# A nanobody against a GyrI-like protein from Streptomyces

The surface in front of us is part helix and part strand, joined by loops, with hydrophobic side chains lying close to charged ones. It belongs to a GyrI-like small molecule binding domain-containing protein from Streptomyces, and the binder covering it is a nanobody. Every structure and binding outcome here is computed rather than measured.

Here is the target: MRYRIVEKEEFRVVGRKARVPLVHEGGNPAIAGFVRGIGPETLGRITALSDQGPAGIVGVSDRLDPSRAEGTELDYHHGVVTCAEAPEDMDVLAVPAGI

And here is the starting nanobody: QVQLVESGGGLVQAGGSLRLSCAASGRTDIIELMGWFRQAQGKEREFVATIVVSSGSAYYTNSVKGRFTISRDDATNTVYLQMNSLKPEDTAIYYCAAYVDDESGSYNWGSNLGYWGQGTQVTVSS

Numbering is sequential along each chain, with no antibody scheme. Each design edits the template, meaning the best design so far. Edited residues always belong to the binder, and the residues they touch belong to the target.

## CDR3 and the target's strands

We begin in CDR3 with asparagine 108 to tyrosine and serine 111 to phenylalanine. Neither original residue keeps a lasting hold on the target. Predicted affinity is similar to the template's, so the template stays. Tyr108 makes a backbone hydrogen bond to Ser61, while Phe111 only grazes Ile57, Val58 and Gly59. The rings apparently find little to settle against.

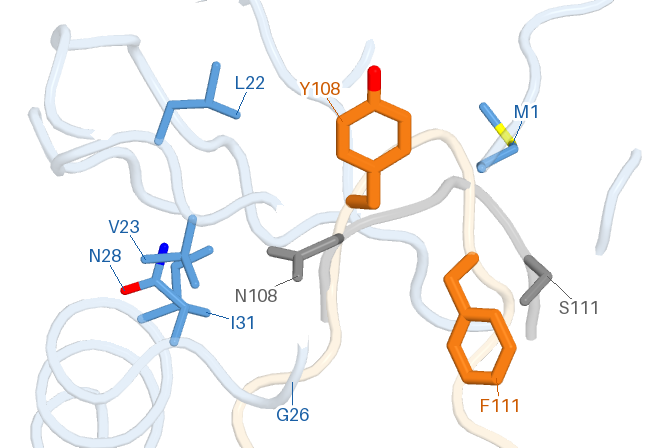
Asparagine 108 to tyrosine and serine 111 to phenylalanine near target Leu22, Val23 and Asn28, with old side chains gray, new ones orange and target residues blue. Dashes in these pictures mark polar contacts in a single prediction; only those that persist from model to model count as bonds in the text.

Next come glycine 105 to alanine, serine 106 to tyrosine, tryptophan 109 to arginine and serine 111 to glycine. Gly105 bonds backbone to backbone with Asn28, Ser106 brushes Gly27, Trp109 brushes Gly59, and Ser111 is free. Owing to these edits, the modelled complex strengthens, and this becomes the template. Tyr106 takes over the Asn28 bond and lies against helical Ile31, Ala32 and Val35. Gly111 pairs with the Gly59 backbone, and the binder's Glu103 gains a salt bridge to Arg36. Covering that hydrophobic patch plausibly helps, though the four edits share the credit.

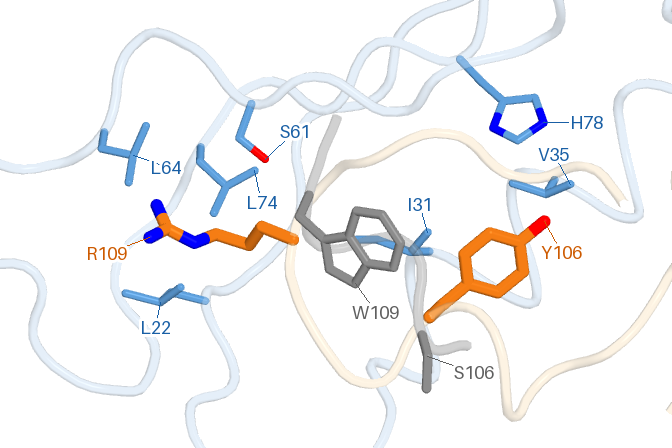
Serine 106 to tyrosine and tryptophan 109 to arginine, with target Ile31, Val35 and Ser61.

## CDR2 and the helix carrying Glu41

Now take serine 57 to glycine and tyrosine 59 to phenylalanine. Both original residues hydrogen-bond to Glu41, and the tyrosine also rests on Gly44 and Arg45. The edits make predicted binding no different, and we keep the template. The bonds vanish, but Phe59 holds the ring's place. Those hydroxyls look dispensable, perhaps because water competes for Glu41 and the binder's Ser55 is still available to it.

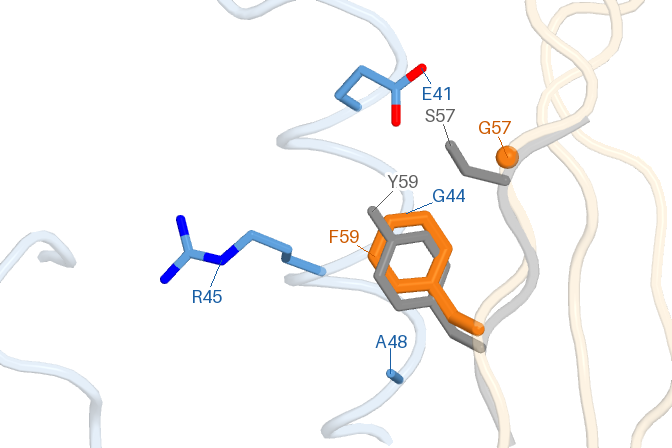
Tyrosine 59 to phenylalanine and serine 57 to glycine, beside target Glu41, Gly44 and Arg45.

The next design combines tyrosine 59 to histidine, tyrosine 99 to arginine, tyrosine 106 to histidine and glycine 111 to aspartate. We know the partners of Tyr59, Tyr106 and Gly111; Tyr99 sits against Leu43, Ile57 and His78, hydrogen-bonding to the last. Against the target, this variant is predicted to perform far worse than the template. His59 touches only Ala48, Arg99 loses Leu43, His106 lets go, and Asp111 lacks the backbone bond. Losing aromatic packing in several places at once is a likely cause.

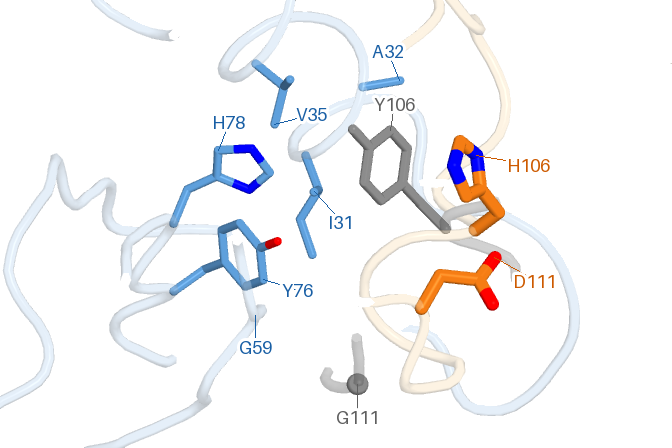
Tyrosine 106 to histidine and glycine 111 to aspartate, with target Ile31, Val35 and Gly59.

Consider valine 52 to glutamate with tyrosine 59 to aspartate. Val52 leans on Pro40 and Glu41, and Tyr59 lies along the same helix. Predicted affinity is far lower than the template's, and no reliable bound arrangement emerges. With no contacts to read, we can only infer that acids near Glu41 repel it while giving up nonpolar packing.

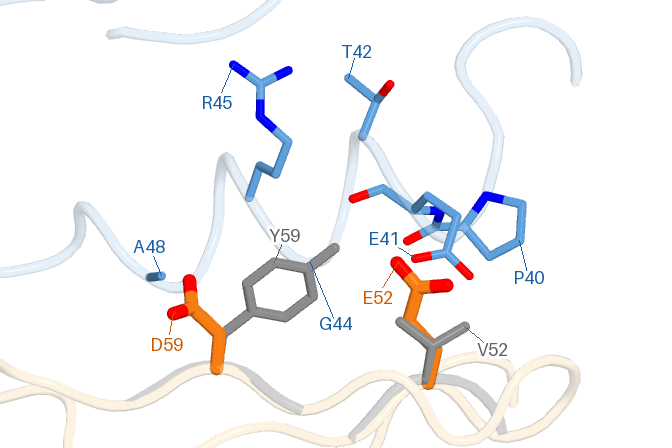
Tyrosine 59 to aspartate and valine 52 to glutamate, laid onto the template's pose near target Pro40, Glu41 and Arg45.

## CDR1, CDR3 and the helical face

We turn to glutamate 32 to tryptophan in CDR1, with tyrosine 107 to lysine. Glu32 only skims Pro40 and Leu43, and Tyr107, in this template, lies on Gly26 and Gly27. With these edits the modelled complex strengthens, giving us a new template. Trp32 spreads across Arg36, Gly39, Pro40 and Leu43, while Lys107 keeps Gly26. The gain comes even though CDR3 loses backbone bonds to Ile57 and Gly59. A broad indole probably suits this patch better than a carboxylate, although the lysine may contribute.

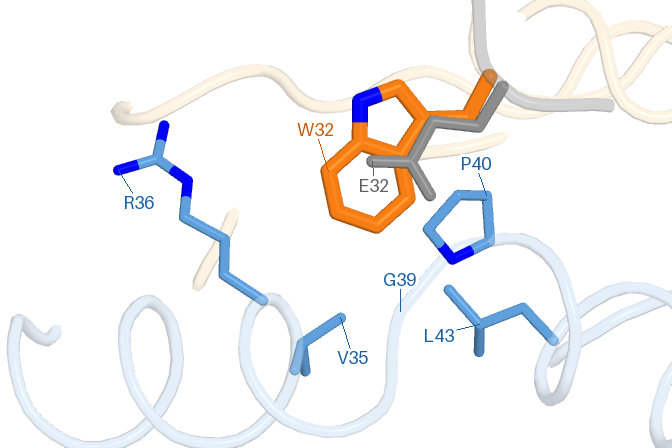
Glutamate 32 to tryptophan, against target Arg36, Gly39, Pro40 and Leu43.

Then we have tyrosine 106 to tryptophan and leucine 113 to isoleucine. Tyr106 covers Ile31, Ala32 and Val35, and Leu113 just reaches His78. The pair leaves predicted binding about the same, and the template stands. Trp106 keeps the tyrosine's contacts and adds Arg36, while Ile113 meets Ile57 and bonds to its backbone. The binder's Asp101 stops resting on Arg36, so gains and losses may cancel.

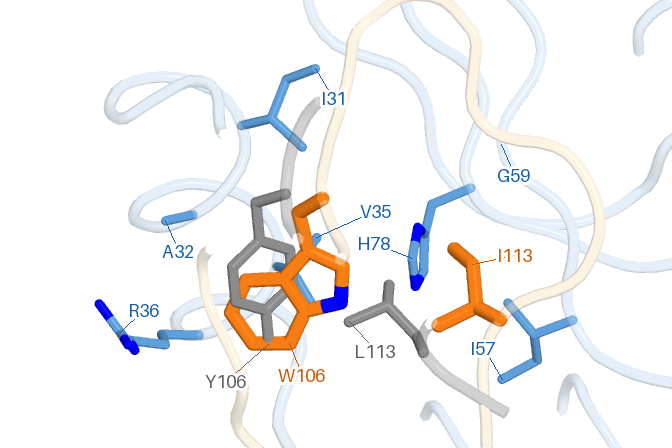
Tyrosine 106 to tryptophan and leucine 113 to isoleucine, with target Ile31, Val35, Arg36 and Ile57.

Now try valine 52 to isoleucine and tyrosine 99 to methionine. The valine touches Pro40 and Glu41, and the tyrosine spans Leu43, Ile57 and His78. The variant is expected to perform far worse than the template. Ile52 keeps only Pro40, and Met99 only Ile57. Methionine has neither a ring nor a hydroxyl for His78, which makes it the likelier culprit, but this design cannot separate the edits.

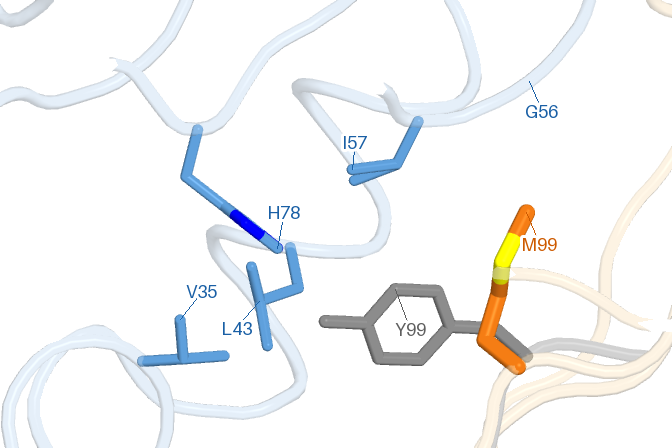
Tyrosine 99 to methionine, among target Leu43, Ile57 and His78.

Next are tryptophan 32 to aspartate and tyrosine 106 to isoleucine, at the rings covering the Pro40 and Ile31 patches. Predicted affinity is lower than the template's. Asp32 retains only Pro40. Ile106 keeps the Asn28 bond, Ile31 and Val35, and trades Ala32 for Tyr76. Since that patch stays largely covered, the missing indole seems the greater cost.

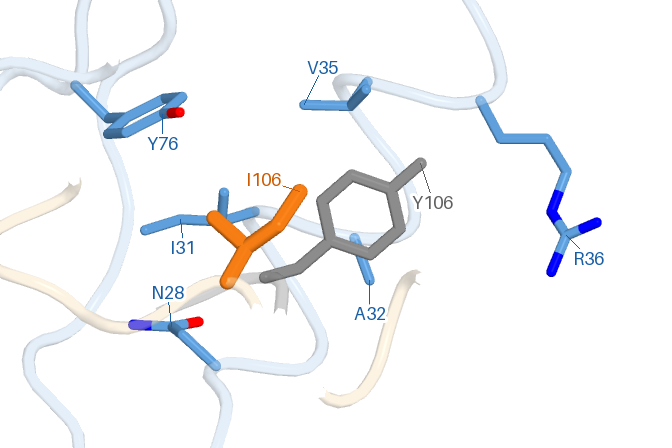
Tyrosine 106 to isoleucine, near target Asn28, Ile31, Val35 and Tyr76.

## Around Pro40, Leu43 and Gly44

Here we make leucine 33 to glutamate and serine 55 to phenylalanine. Leu33 sits against Leu43 and Gly44, and Ser55 hydrogen-bonds to Glu41. Owing to the pair, the modelled complex weakens sharply, and its geometry becomes uncertain. Burying a charge against Leu43 should be costly, but a bulky ring replacing a hydrogen-bond donor could also be responsible.

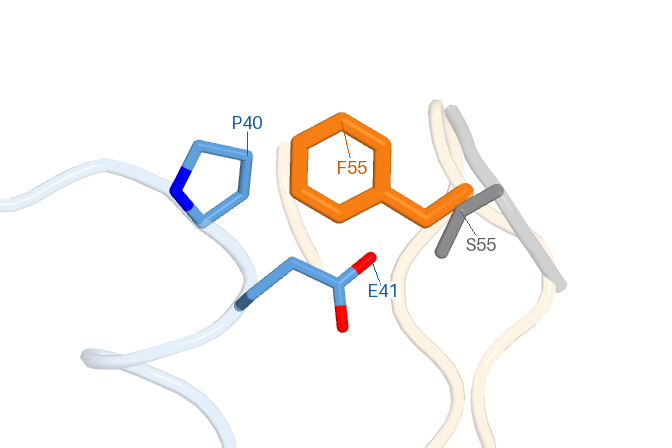
Serine 55 to phenylalanine, laid onto the template's pose beside target Pro40 and Glu41.

Next, take valine 52 to proline and glycine 114 to leucine. Val52 rests on Pro40 and Glu41, while Gly114 has no regular partner. These edits make no real difference to predicted binding, so the template remains. Pro52 only brushes the valine's partners, and Leu114 picks up Gly56. Position 52 seems to accept a looser nonpolar fit, unless the leucine compensates.

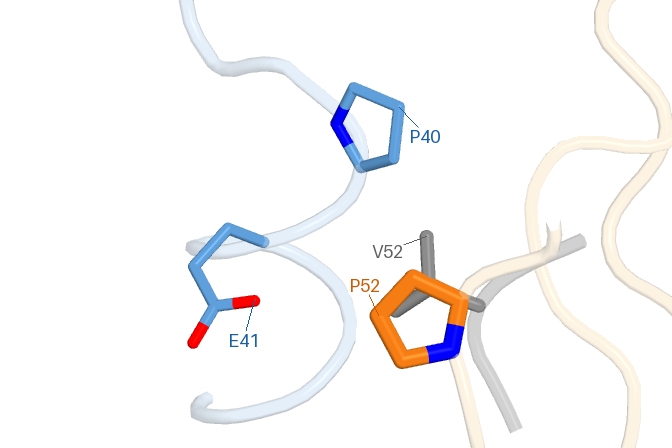
Valine 52 to proline, next to target Pro40 and Glu41.

Now we pair leucine 33 to glutamate with tyrosine 59 to methionine. Both original residues touch Gly44, with the leucine also on Leu43 and the tyrosine on Glu41 and Arg45. The variant is predicted to perform far worse than the template, and the model finds no convincing placement. Glu33 has now fared badly with two different companions, which casts suspicion on it, though losing the ring at 59 may matter too.

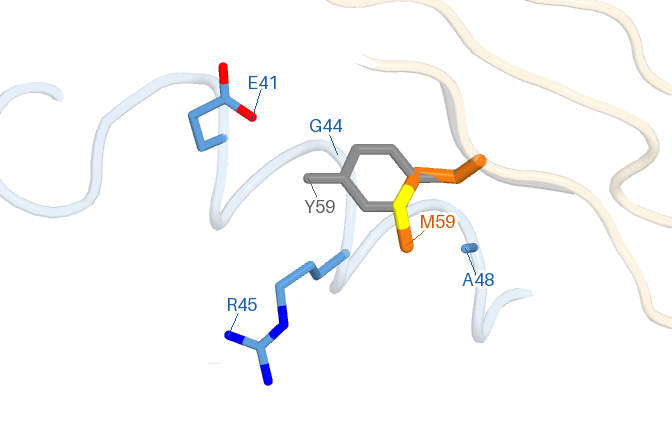
Tyrosine 59 to methionine, laid onto the template's pose by target Glu41, Gly44 and Arg45.

## From the Asn28 loop to Ile57 and His78

This design carries tryptophan 32 to glutamate, lysine 107 to tyrosine, asparagine 108 to glycine and asparagine 112 to tyrosine. Trp32 covers its helical patch, Lys107 touches Gly26, and Asn112 is unengaged. Asn108 now rests on Leu22 and hydrogen-bonds to Val23, Asn28 and Ser61. Predicted affinity falls below the template's. Glu32, Tyr107 and Tyr112 make only glancing contact, Gly108 makes none that lasts, and the binder's Tyr106 loses its Asn28 bond. Removing the indole and the asparagine's network together probably accounts for the drop.

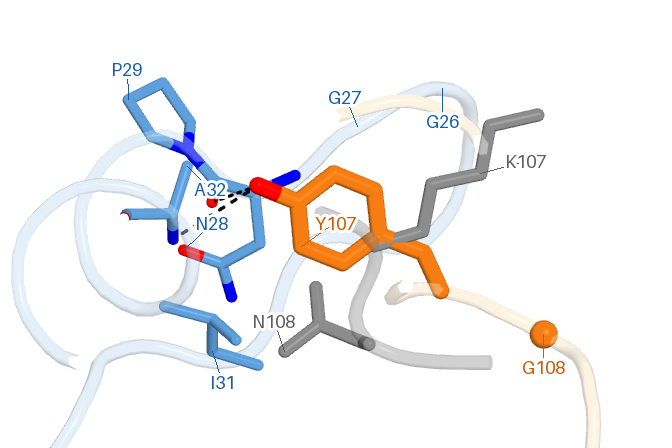
Asparagine 108 to glycine and lysine 107 to tyrosine near target Gly26, Gly27 and Asn28, with the old binder laid onto the new pose.

We return to valine 52 to isoleucine, this time with asparagine 112 to leucine. Val52 touches Pro40 and Glu41, and Asn112 is free. The modelled complex holds about as before, and the template is unchanged. Ile52 keeps both partners, and Leu112 reaches Pro54 and Val58. Isoleucine is tolerated here, which suggests that Met99 drove the earlier loss.

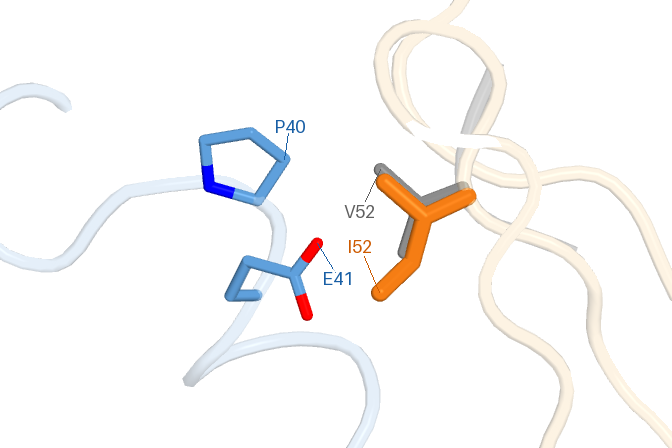
Valine 52 to isoleucine, beside target Pro40 and Glu41.

Now take tryptophan 32 to leucine and leucine 33 to tyrosine, neighbours that both touch Leu43. The edits make predicted binding weaker. Leu32 merely skims Pro40 and Leu43. Tyr33 keeps Leu43 and Gly44 and adds a hydrogen bond to Thr47, but the binder's Tyr99 loses Leu43 and His78. The larger residue at 33 may crowd Tyr99, while leucine seems too small to replace the indole.

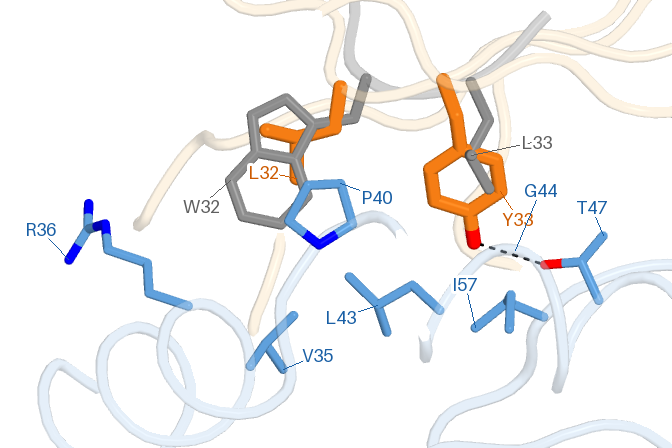
Leucine 33 to tyrosine and tryptophan 32 to leucine, with target Pro40, Leu43, Gly44 and Thr47.

Another design brings tryptophan 32 to phenylalanine, leucine 33 to proline, tyrosine 99 to arginine and aspartate 101 to serine. The first three original residues converge on Leu43, and Asp101 forms a salt bridge with Arg36. This variant is expected to perform far worse than the template, and its bound position is unresolved. Disrupting the hydrophobic cluster and the salt bridge together is a plausible reason, but we cannot apportion blame.

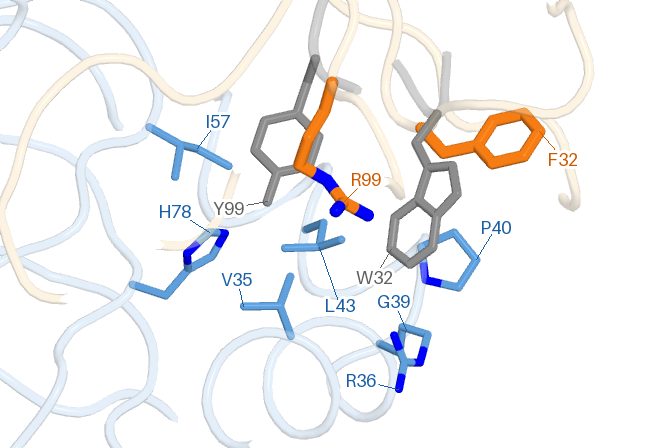
Tyrosine 99 to arginine and tryptophan 32 to phenylalanine, with target Arg36, Leu43, Ile57 and His78.

Now consider asparagine 112 to tyrosine and leucine 113 to phenylalanine. Asn112 has no settled partner, and Leu113 only brushes His78. Predicted affinity is higher than the template's, and we carry both edits forward. Tyr112 lies across Ile57, Val58, Gly59 and His78, hydrogen-bonding to Tyr76 and, through its backbone, to Ile57. Phe113 meets Thr47 and Gly56. The binder's Tyr99 gives up its packing against His78 but keeps the hydrogen bond. Tyr112 hardly engaged in its earlier design, so its fit probably depends on the surrounding loop.

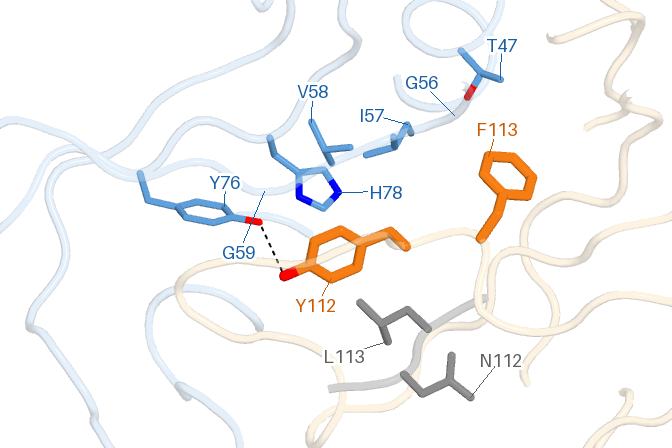
Asparagine 112 to tyrosine and leucine 113 to phenylalanine among target Thr47, Ile57, Tyr76 and His78, with the old binder laid onto the new pose.

## What this target wants

That design is the best overall, with a confidently modelled interface and far better predicted binding than the start. It carries Trp32, Ala105, Tyr106, Lys107, Arg109, Gly111, Tyr112 and Phe113.

Its sequence is: QVQLVESGGGLVQAGGSLRLSCAASGRTDIIWLMGWFRQAQGKEREFVATIVVSSGSAYYTNSVKGRFTISRDDATNTVYLQMNSLKPEDTAIYYCAAYVDDESAYKNRGGYFGYWGQGTQVTVSS

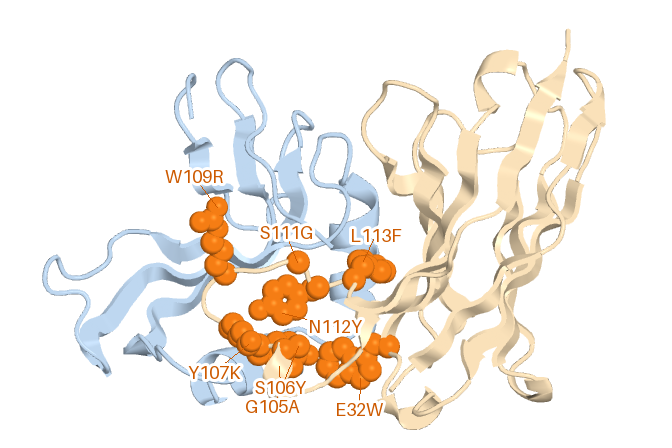
The final complex, with the target pale blue, the binder pale orange and side chains that differ from the start as orange spheres.

The predictions favor broad aromatic side chains on this target's nonpolar patches. On the binder, that means tryptophan at 32 over Pro40 and Leu43, tyrosine or tryptophan at 106 over Ile31 and Val35, and Tyr112 with Phe113 around Ile57. They favor keeping Leu33 and Tyr99 against the target's Leu43, a tyrosine or phenylalanine ring at 59, and a modest nonpolar residue at 52. The binder's Phe37 and Phe47 add framework packing, though no design tests them.

Among polar contacts, the predictions favor retaining the binder's Asp101 for Arg36 and its Asn108 for Asn28 and Ser61, while the hydroxyls at 57 and 59 appear optional. They disfavor acids at binder positions 32, 33, 52 and 59, and losing the tyrosine at 99. Because the edits always come in groups, these position-by-position preferences remain inferences.